Student: The target is the enamine deaminase RidA from Mesorhizobium: MSRGACSTRQSSSQSFRPWCWSSSYGALSSKACSTARSRDSIMDETIGNEALHPLKSRPRGATQHVTAGPYSPVLQVDARHLVVNSGQVAVDMDGNVVGDTIEEQAAATLQNCERQLATADCGLRDVFKVNVYLADLRHWARFNAVYEKVMVEPLPVCTAVQSALLPGFLVEIEMWAVAAKGS

The starting binder is a nanobody: QVQLQESGGGLVQPGGSLRLSCAASGLTSRTNAMGWFRQAPGKEREFVAMILVTIRLTDYADSVKGRFTISRDNGKNTVYLQMDSLKPEDTAVYYCAATSEFSLKLRRVSDYDSWGQGTQVTVSS

Predicted starting complex, target first:
């Protein structure tokens, strides 16, 4: 049973309370969550030195359900300057749909998010909230596989739902970011 | 307009390493991917590796997977090919390429619209 990519309490659906969910309960979760983060060593020096981002952090008491996806359950944000993009979809600069698969469209959509944020001197590392709209929730696991390779710790809080999208689009993404200051 | 210049080629013994660089100028925000191809004497140009430049997703030819690593400089228009565990069959002219096409797999020569002049890599026994 899959869990919401960016949103889990529910996972929609049977969440029956759980997201990670096997075992004696904890088996699946501890493997998935911990290994993913501890292996992405490019940010290790920051993690090992505690400060991952100066304006967003996970509160010490925050916990995640064992089947939680690639997102933070809670972020504390020191919001001085907010940067928000309109929902992005998989289009090129000429307005043509890019990609036939959810993997291709997720990558193209995330690229468009990055490019929009960059106009305000922000990047994906500055994002604290992501809203994801999938045309078909059966794509959730495949979407997450791309999303987790692209997004940067500390991961944003995230909500993902199924929604009707304009024809040709498999995913739409809105992001909220925080900047240290107007420079 | 888009100009690509490779460097870092040379002569190396089997098992050795080389790092190729590709400096790009004249790139636009429409450039989606850069890659490396190679051409051995008497053979057709073949795909080696590619990287999506904004979000850094990568793809590799099976023959180099695990031995070669493509990467990109932060904030710069330079792409690298780290080549480890080199074999005589890696001997070729290596070409850098760029494209405005978007795909997770851009493996065909026809997918790329800008090319460098190439740098020679020779792995001699």
């Amino acid at each position: 049973m899959s869990r919401g990519a960016c949103s889990t309490r529910q996972s929609s659906s049977q969440s029956f309370r759980p997201w990670c969910w096997s075992s004696s309960y904890g088996a699946l979760s501890s493997k998935a969550c911990s290994t993913a983060r501890s292996r992405d060593s490019i940010m290790d020096e920051t993690i090992g030195n505690e400060a991952l981002h100066p304006l967003k952090s996970r509160p010490r008491g925050a916990t995640q359900h064992v089947t939680a996806g690639p997102y933070s359950p809670v972020l504390q944000v020191d919001a001085r300057h907010l940067v928000v993009n309109s929902g992005q979809v998989a289009v090129d600069m000429d307005g043509n749909v890019v990609g036939d698969t959810i993997e291709e469209q997720a990558a193209a959509t995330l690229q468009n998010c990055e490019r929009q944020l960059a106009t305000a001197d922000c990047g994906l590392r500055d994002v604290f909230k992501v809203n994801v709209y999938l045309a078909d929730l059966r794509h959730w696991a495949r979407f997450n596989a791309v999303y987790e390779k692209v997004m940067v710790e500390p991961l944003p809080v995230c909500t993902a739902v199924q929604s009707a999208l304009l024809p040709g689009f498999l995913v739409e993404i809105e992001m909220w970011a925080v900047a240290a200051k107007g420079s | 307009q888009v100009q690509l210049q490779e460097s870092g080629g040379g002569l190396v013994q089997p098992g050795g390493s080389l790092r190729l660089s590709c400096a790009a100028s004249g790139l636009t925000s429409r450039t989606n991917a850069m890659g490396w191809f190679r051409q051995a004497p008497g053979k057709e140009r073949e795909f080696v590796a590619m990287i999506l430049v904004t979000i850094r997703l990568t793809d590799y030819a099976d023959s180099v997977k695990g031995r070669f690593t493509i990467s990109r400089d932060n904030g710069k228009n330079t792409v690298y090919l780290q080549m480890d565990s080199l074999k005589p069959e890696d001997t070729a002219v290596y070409y850098c390429a760029a494209t405005s096409e978007f795909s997770l797999k851009l493996r065909r020569v026809s997918d790329y619209d800008s090319w460098g002049q190439g740098t020679q890599v020779t792995v001699s026994s």

What is the site like?

Tutor: On the target's helices, nonpolar Ala107, Ala108, Leu110 and Val150 lie among polar Glu104, Gln111, Glu114 and Arg115. Loop residues Met93, Asp94 and Val98 adjoin them. Numbering is sequential along each chain, not an antibody scheme. The structures and binding effects, however plausible, are computed rather than measured.

Student: Does L57I+F102L, in the binder's CDR2 and CDR3 loops, bind less well than the start?

Tutor: Yes, less well, by prediction. Neither design can be placed reliably on the target, so no contacts explain it.

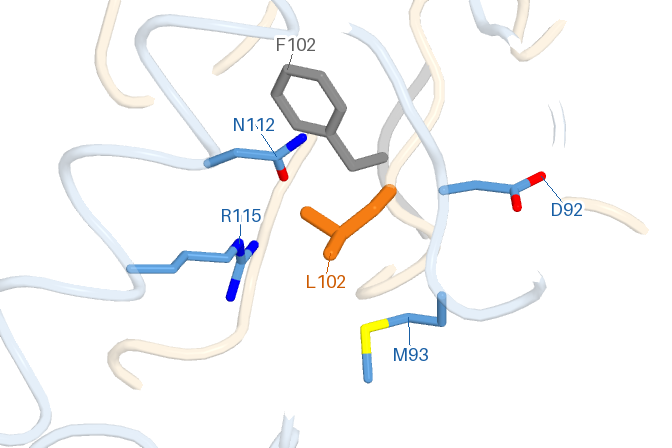
F102L near target Asp92, Met93, Asn112 and Arg115, with the old side chain gray, the new one orange and target residues blue. Dashes in these pictures mark polar contacts in a single prediction; the description keeps to bonds found in a majority of the models.

Student: Is R30N+I55Q, in CDR1 and CDR2, likely to strengthen binding?

Tutor: No, it probably weakens it. Amides replace a positive charge and a nonpolar side chain, but without a dependable pose the cause is unclear.

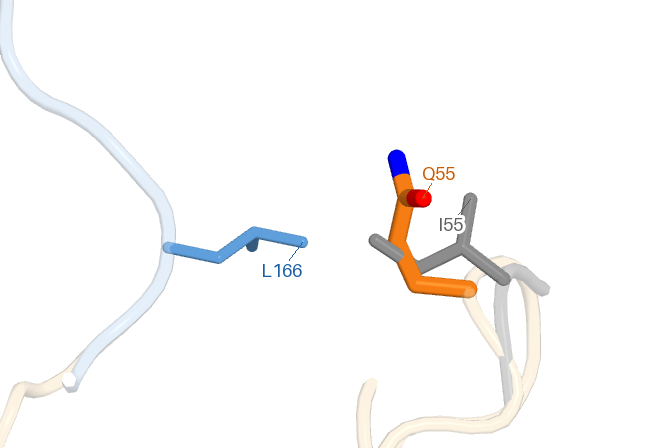
I55Q beside target Leu166.

Student: Does I55N+L104R, in CDR2 and CDR3, lose or gain affinity?

Tutor: It loses predicted affinity. Giving up two hydrophobic side chains may hurt, though there is no reliable interface to inspect.

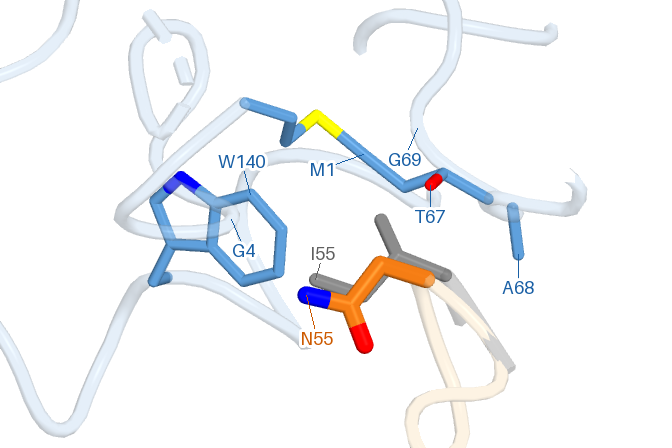
I55N with target Thr67, Ala68, Gly69 and Trp140.

Student: Does T54N+L57M+F102L, in the same loops, improve binding?

Tutor: No, modelled binding declines. The placement stays uncertain, and the three swaps cannot be separated.

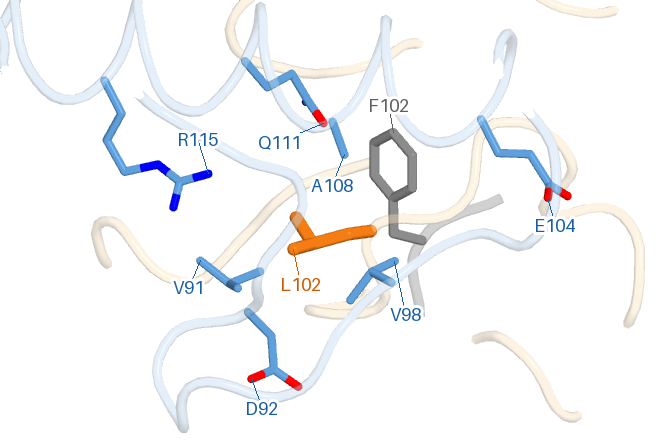
F102L among target Val98, Ala108, Gln111 and Arg115.

Student: Would R30L+N32D+T54S, in CDR1 and CDR2, be a stronger or weaker candidate?

Tutor: Weaker, the prediction suggests, again with no trustworthy contacts to say why. The start remains the running best.

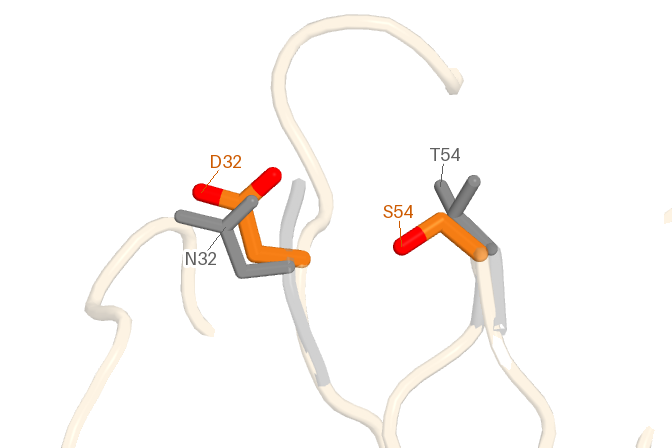
T54S and N32D, with no target residue near enough to draw.

Student: Does V53L+T54G, in CDR2, bind less well than the running best?

Tutor: No, it is predicted to bind better, and both swaps carry forward. A defined pose appears, with binder Ile55, Leu57, Phe102 and Leu104 against the target. Leu53 itself has no consistent partner, and Gly54 only grazes target Glu114. The benefit may be indirect, perhaps because glycine lets the loop bend differently.

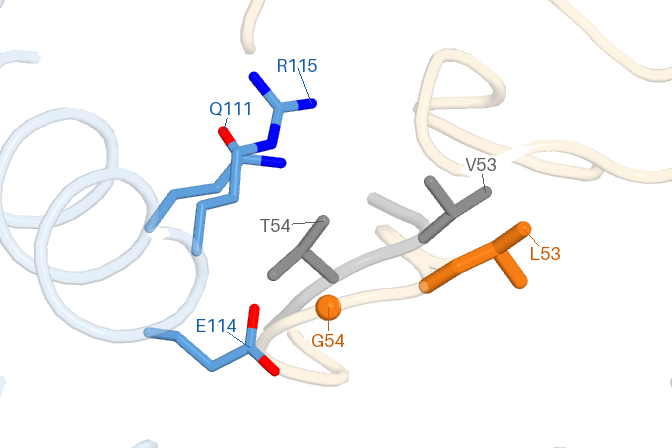
T54G and V53L near target Gln111, Glu114 and Arg115.

Student: Binder Ser29 in CDR1 brushes target Arg115. In CDR3, Leu104 rests on target Glu104, Ala107 and Ala108, and Lys105 just reaches that glutamate. Is S29Y+L104F+K105Y likely to strengthen binding?

Tutor: No, it is predicted to weaken it greatly, and the pose becomes uncertain. Three new aromatic rings may be too bulky here.

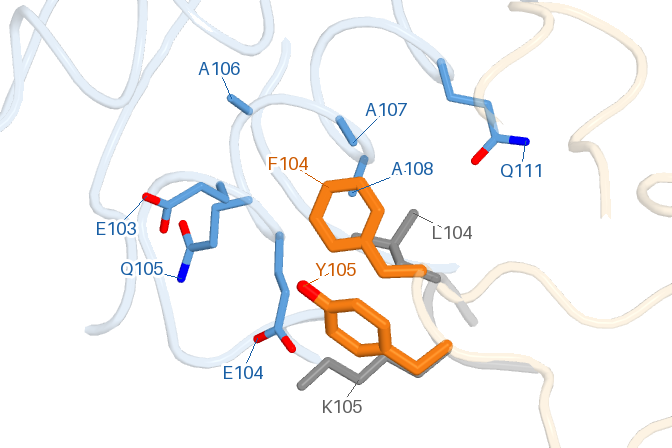
L104F and K105Y near target Glu103, Glu104, Ala107 and Ala108.

Student: Binder Phe102 lies against target Asp92, Gln111 and Arg115, with Leu104 on the two alanines. Does F102E+L104F lose or gain affinity?

Tutor: It loses computed affinity, along with a clear pose. Glutamate would sacrifice ring packing and bring negative charge toward target Asp92, although L104F may also contribute.

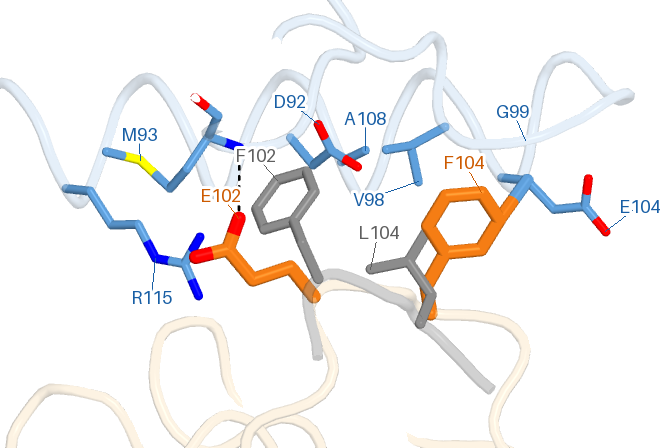
L104F and F102E with target Asp92, Val98, Glu104 and Arg115.

Student: Binder Ile55 and Leu57 both contact target Ala107 and Val150, and reach Gln111 and Lys149 respectively. Lys105 skims target Glu104. Does I55V+L57V+K105G improve binding?

Tutor: No, predicted binding falls sharply, with no settled placement. The shorter valines may fail to cover the nonpolar patch, and glycine could loosen CDR3.

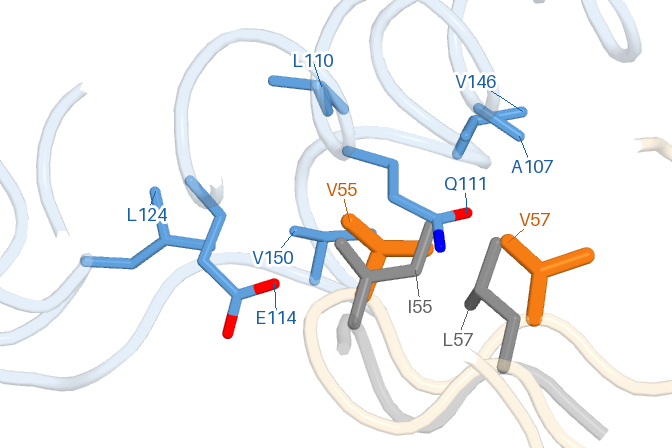
I55V and L57V by target Ala107, Leu110, Val146 and Val150.

Student: Binder Gly54 only grazes target Glu114. Would G54S be a stronger or weaker candidate?

Tutor: Weaker, by prediction, and its pose is unreliable. This lone swap shows that a residue can matter while touching little. The loop probably needs either the room or the backbone angles that glycine allows.

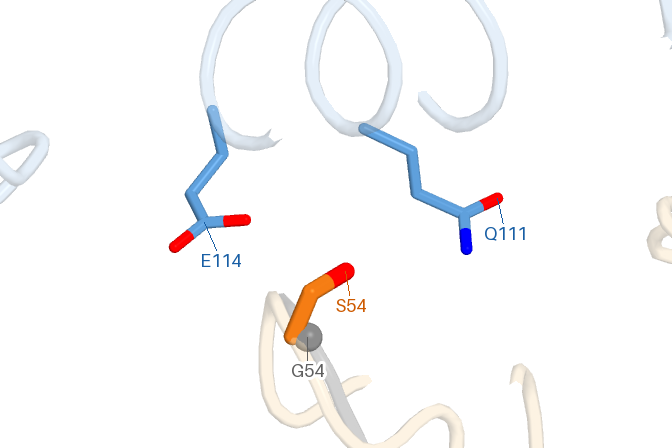
G54S near target Gln111 and Glu114.

Student: Binder Phe102 sits against target Asp92, Gln111 and Arg115. Does F102Y bind less well?

Tutor: No, it is expected to bind better, and becomes the running best. Tyr102 keeps those partners and adds a hydrogen bond to target Asn112. The new hydroxyl likely explains the gain, supplying a polar contact while preserving the ring.

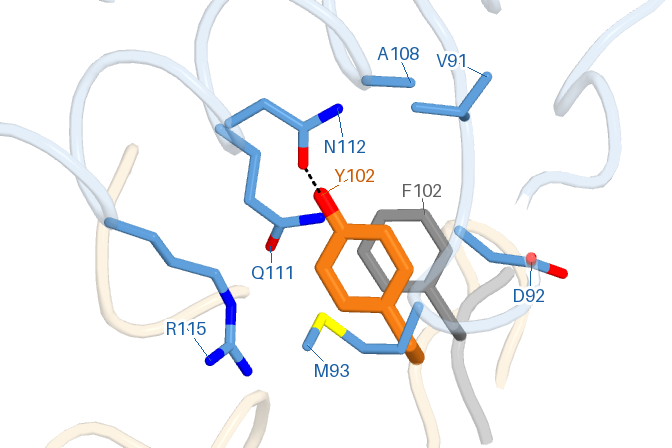
F102Y among target Asp92, Gln111, Asn112 and Arg115.

Student: Binder Ser29 and Asn32 lightly touch target Arg115, and Asn32 also brushes Gln111. Is S29D+N32R likely to strengthen binding?

Tutor: No, it is predicted to be about neutral, so neither swap is kept. The binder shifts: Asp29 and Arg30 meet target Met93, Arg30 forms a salt bridge with target Asp94, and Arg32 and Leu53 hydrogen-bond to target Gln111. However, Tyr102 loses target Gln111, Asn112 and Arg115, and Arg32 sits near the like charge of Arg115. Gains and losses plausibly cancel.

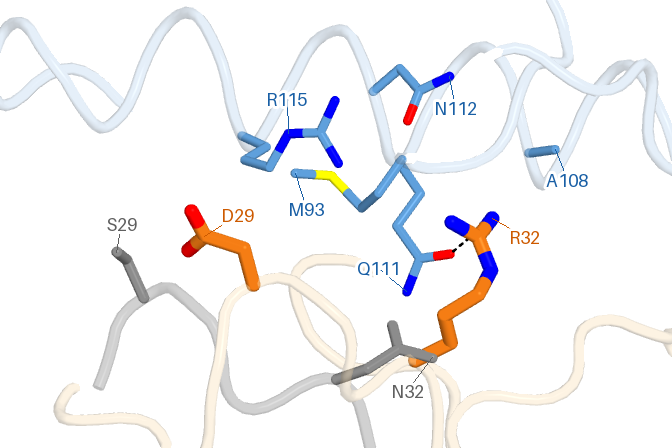
N32R and S29D with target Met93, Gln111 and Arg115.

Student: Binder Tyr102 bonds to target Asn112, while Leu104 covers target Val98, Glu104, Ala107 and Ala108. Does Y102F+L104F lose or gain affinity?

Tutor: It loses modelled affinity and has no dependable pose. This mutant differs from the well-placed V53L+T54G design only by L104F, suggesting that a rigid ring fits poorly where leucine sits.

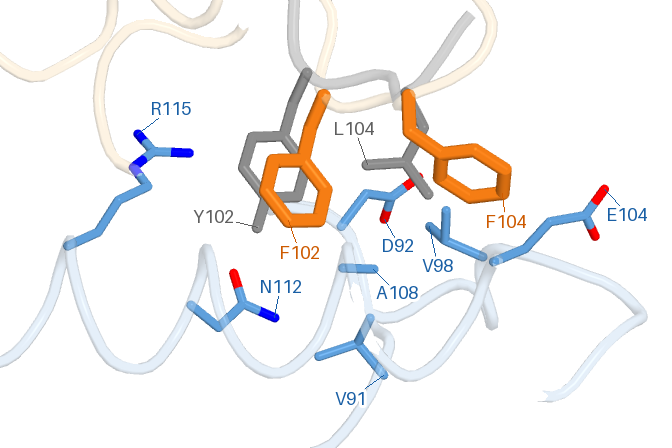
Y102F and L104F near target Val98, Glu104, Ala108 and Asn112.

Student: Binder Ser29 skims target Arg115, Arg56 in CDR2 has no steady partner, and Tyr102 contacts target Asp92, Gln111, Asn112 and Arg115. Does S29D+R56D+Y102F improve on the running best?

Tutor: Yes, predicted binding improves greatly, and all three swaps carry forward. In a shifted pose, Phe102 lies on target Val98, Ala107, Ala108 and Gln111, while binder Leu57 and Leu104 give up their alanine contacts. Asp29 and Thr31 make backbone hydrogen bonds with target Arg115, and Arg30 gains packing against target Met93 and a salt bridge to Asp94.

Phenylalanine plausibly suits its less polar surroundings, and aspartate the nearby arginine. Asp56 has no steady partner, so contacts do not explain its role, and no single swap can take the credit.

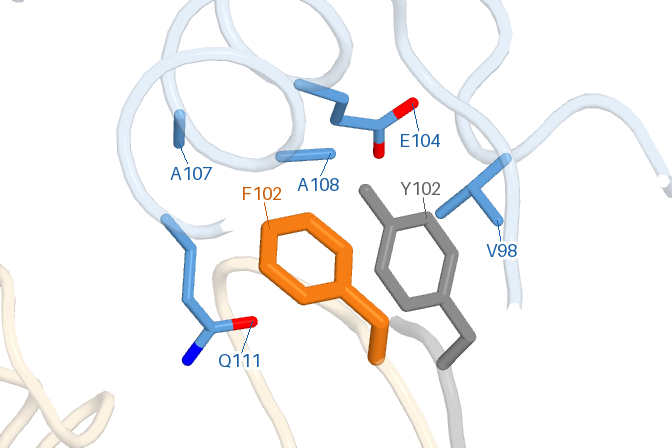
Y102F with target Val98, Ala107, Ala108 and Gln111.

Student: Binder Leu52 in CDR2 grazes target Gln111, Phe102 covers the alanines, and Leu104 now leans on target Glu103 and Glu104. Would L52D+F102L+L104F be stronger or weaker?

Tutor: Much weaker, the prediction says, with no reliable placement. Losing the ring at 102, adding one at 104 and putting a charge at 52 could each disturb the fit.

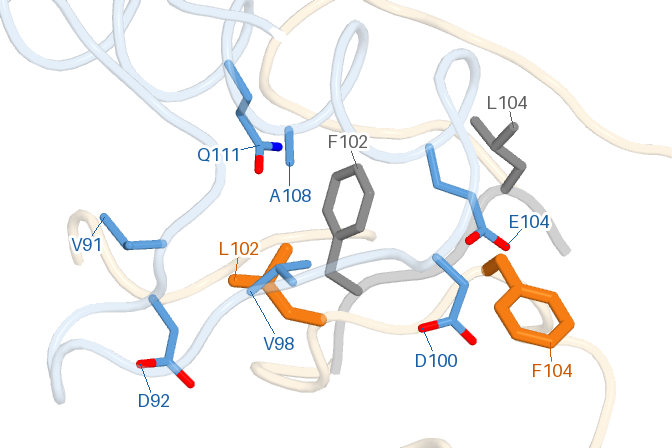
F102L and L104F near target Val98, Glu104, Ala108 and Gln111.

Student: Binder Leu53 makes a backbone hydrogen bond with target Gln111. Does L53V bind less well?

Tutor: No, about as well, by prediction, and Leu53 stays. Valine keeps the bond, as suits a contact that needs no particular side chain. This hints that glycine matters more in the V53L+T54G pair.

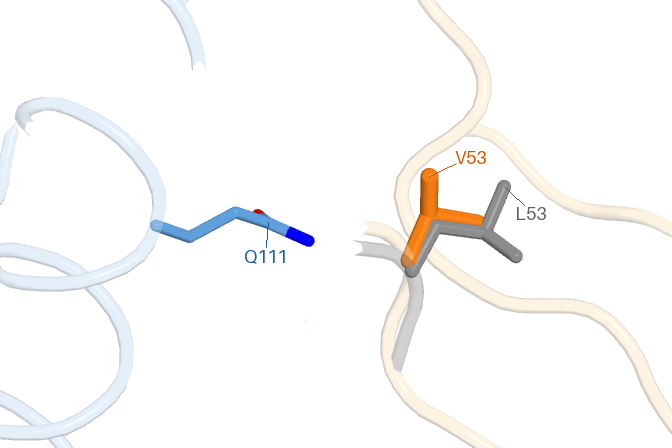
L53V beside target Gln111.

Student: Binder Ile55 nestles against target Ala107, Leu110, Gln111 and Val150, Leu57 against target Lys149 and Val150, and Leu104 against the two glutamates. Is I55S+L57P+L104M likely to strengthen binding?

Tutor: No, expected binding is far weaker, and the pose is unclear. Serine probably strips away hydrophobic packing, and proline may distort CDR2. Methionine's share is unknown.

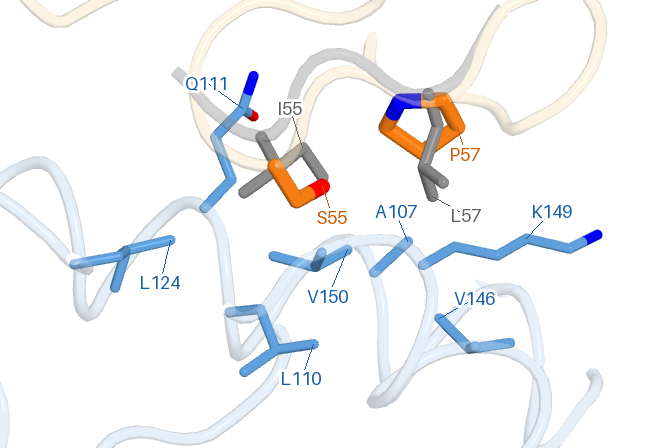
I55S and L57P by target Ala107, Leu110, Lys149 and Val150.

Student: Binder Asp29 has its backbone bond with target Arg115, and Leu104 rests on target Glu103 and Glu104. Does D29P+L104A lose or gain affinity?

Tutor: It loses a great deal of predicted affinity. Pro29 scarcely reaches target Arg115, and Ala104 keeps only target Glu104. As the pose shifts, binder Asn32, Ile55 and Phe102 gain contacts with target Gln111, Glu114 and Val91 respectively. But Arg30 loses target Met93 and Asp94, and Thr31 loses its bond to Arg115. Proline may reshape CDR1, though the smaller alanine could also contribute.

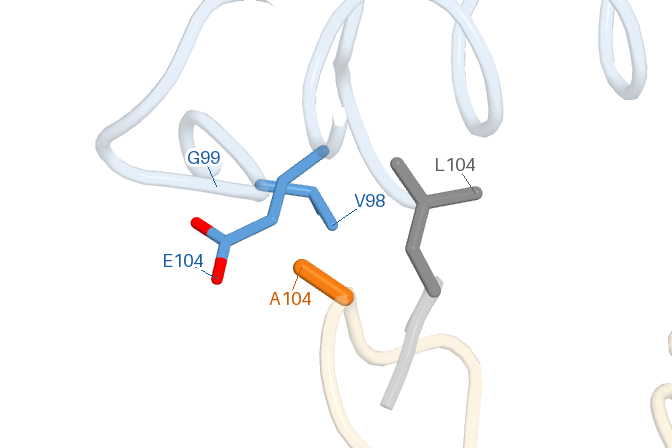
L104A near target Val98, Gly99 and Glu104.

Student: Which design is best overall?

Tutor: The one carrying S29D+V53L+T54G+R56D, with Phe102 restored. It has a confidently modelled interface and is predicted to bind far better than the start: QVQLQESGGGLVQPGGSLRLSCAASGLTDRTNAMGWFRQAPGKEREFVAMILLGIDLTDYADSVKGRFTISRDNGKNTVYLQMDSLKPEDTAVYYCAATSEFSLKLRRVSDYDSWGQGTQVTVSS

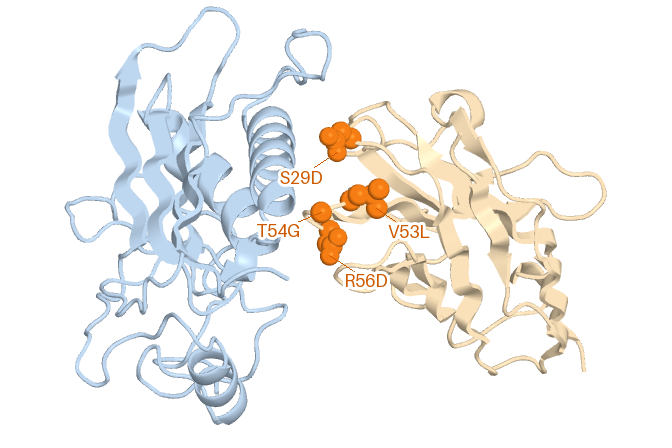
The whole final complex, with the target pale blue, the binder pale orange and side chains that differ from the start as orange spheres.

Student: What does this target want from a binder?

Tutor: The predictions favor a hydrophobic core with polar contacts alongside. Binder Ile55 and Leu57 supply large aliphatic side chains around target Val150, Phe102 lays a ring over target Ala107 and Ala108, and Leu104 packs beside target Glu103 and Glu104.

In CDR1, they favor Arg30 pairing with target Asp94, while Asp29, Thr31 and Asn32 hydrogen-bond to target Arg115. Binder Asn32 and position 53, either leucine or valine, make backbone bonds with target Gln111. Glycine is preferred at 54, and Asp56 belongs to the best combination without a clear role.

They disfavor serine at 54 and phenylalanine at 104. Mutants with smaller or polar residues at 55, nonaromatic ones at 102, or proline at 29 or 57 also fare worse, although those swaps always come with others.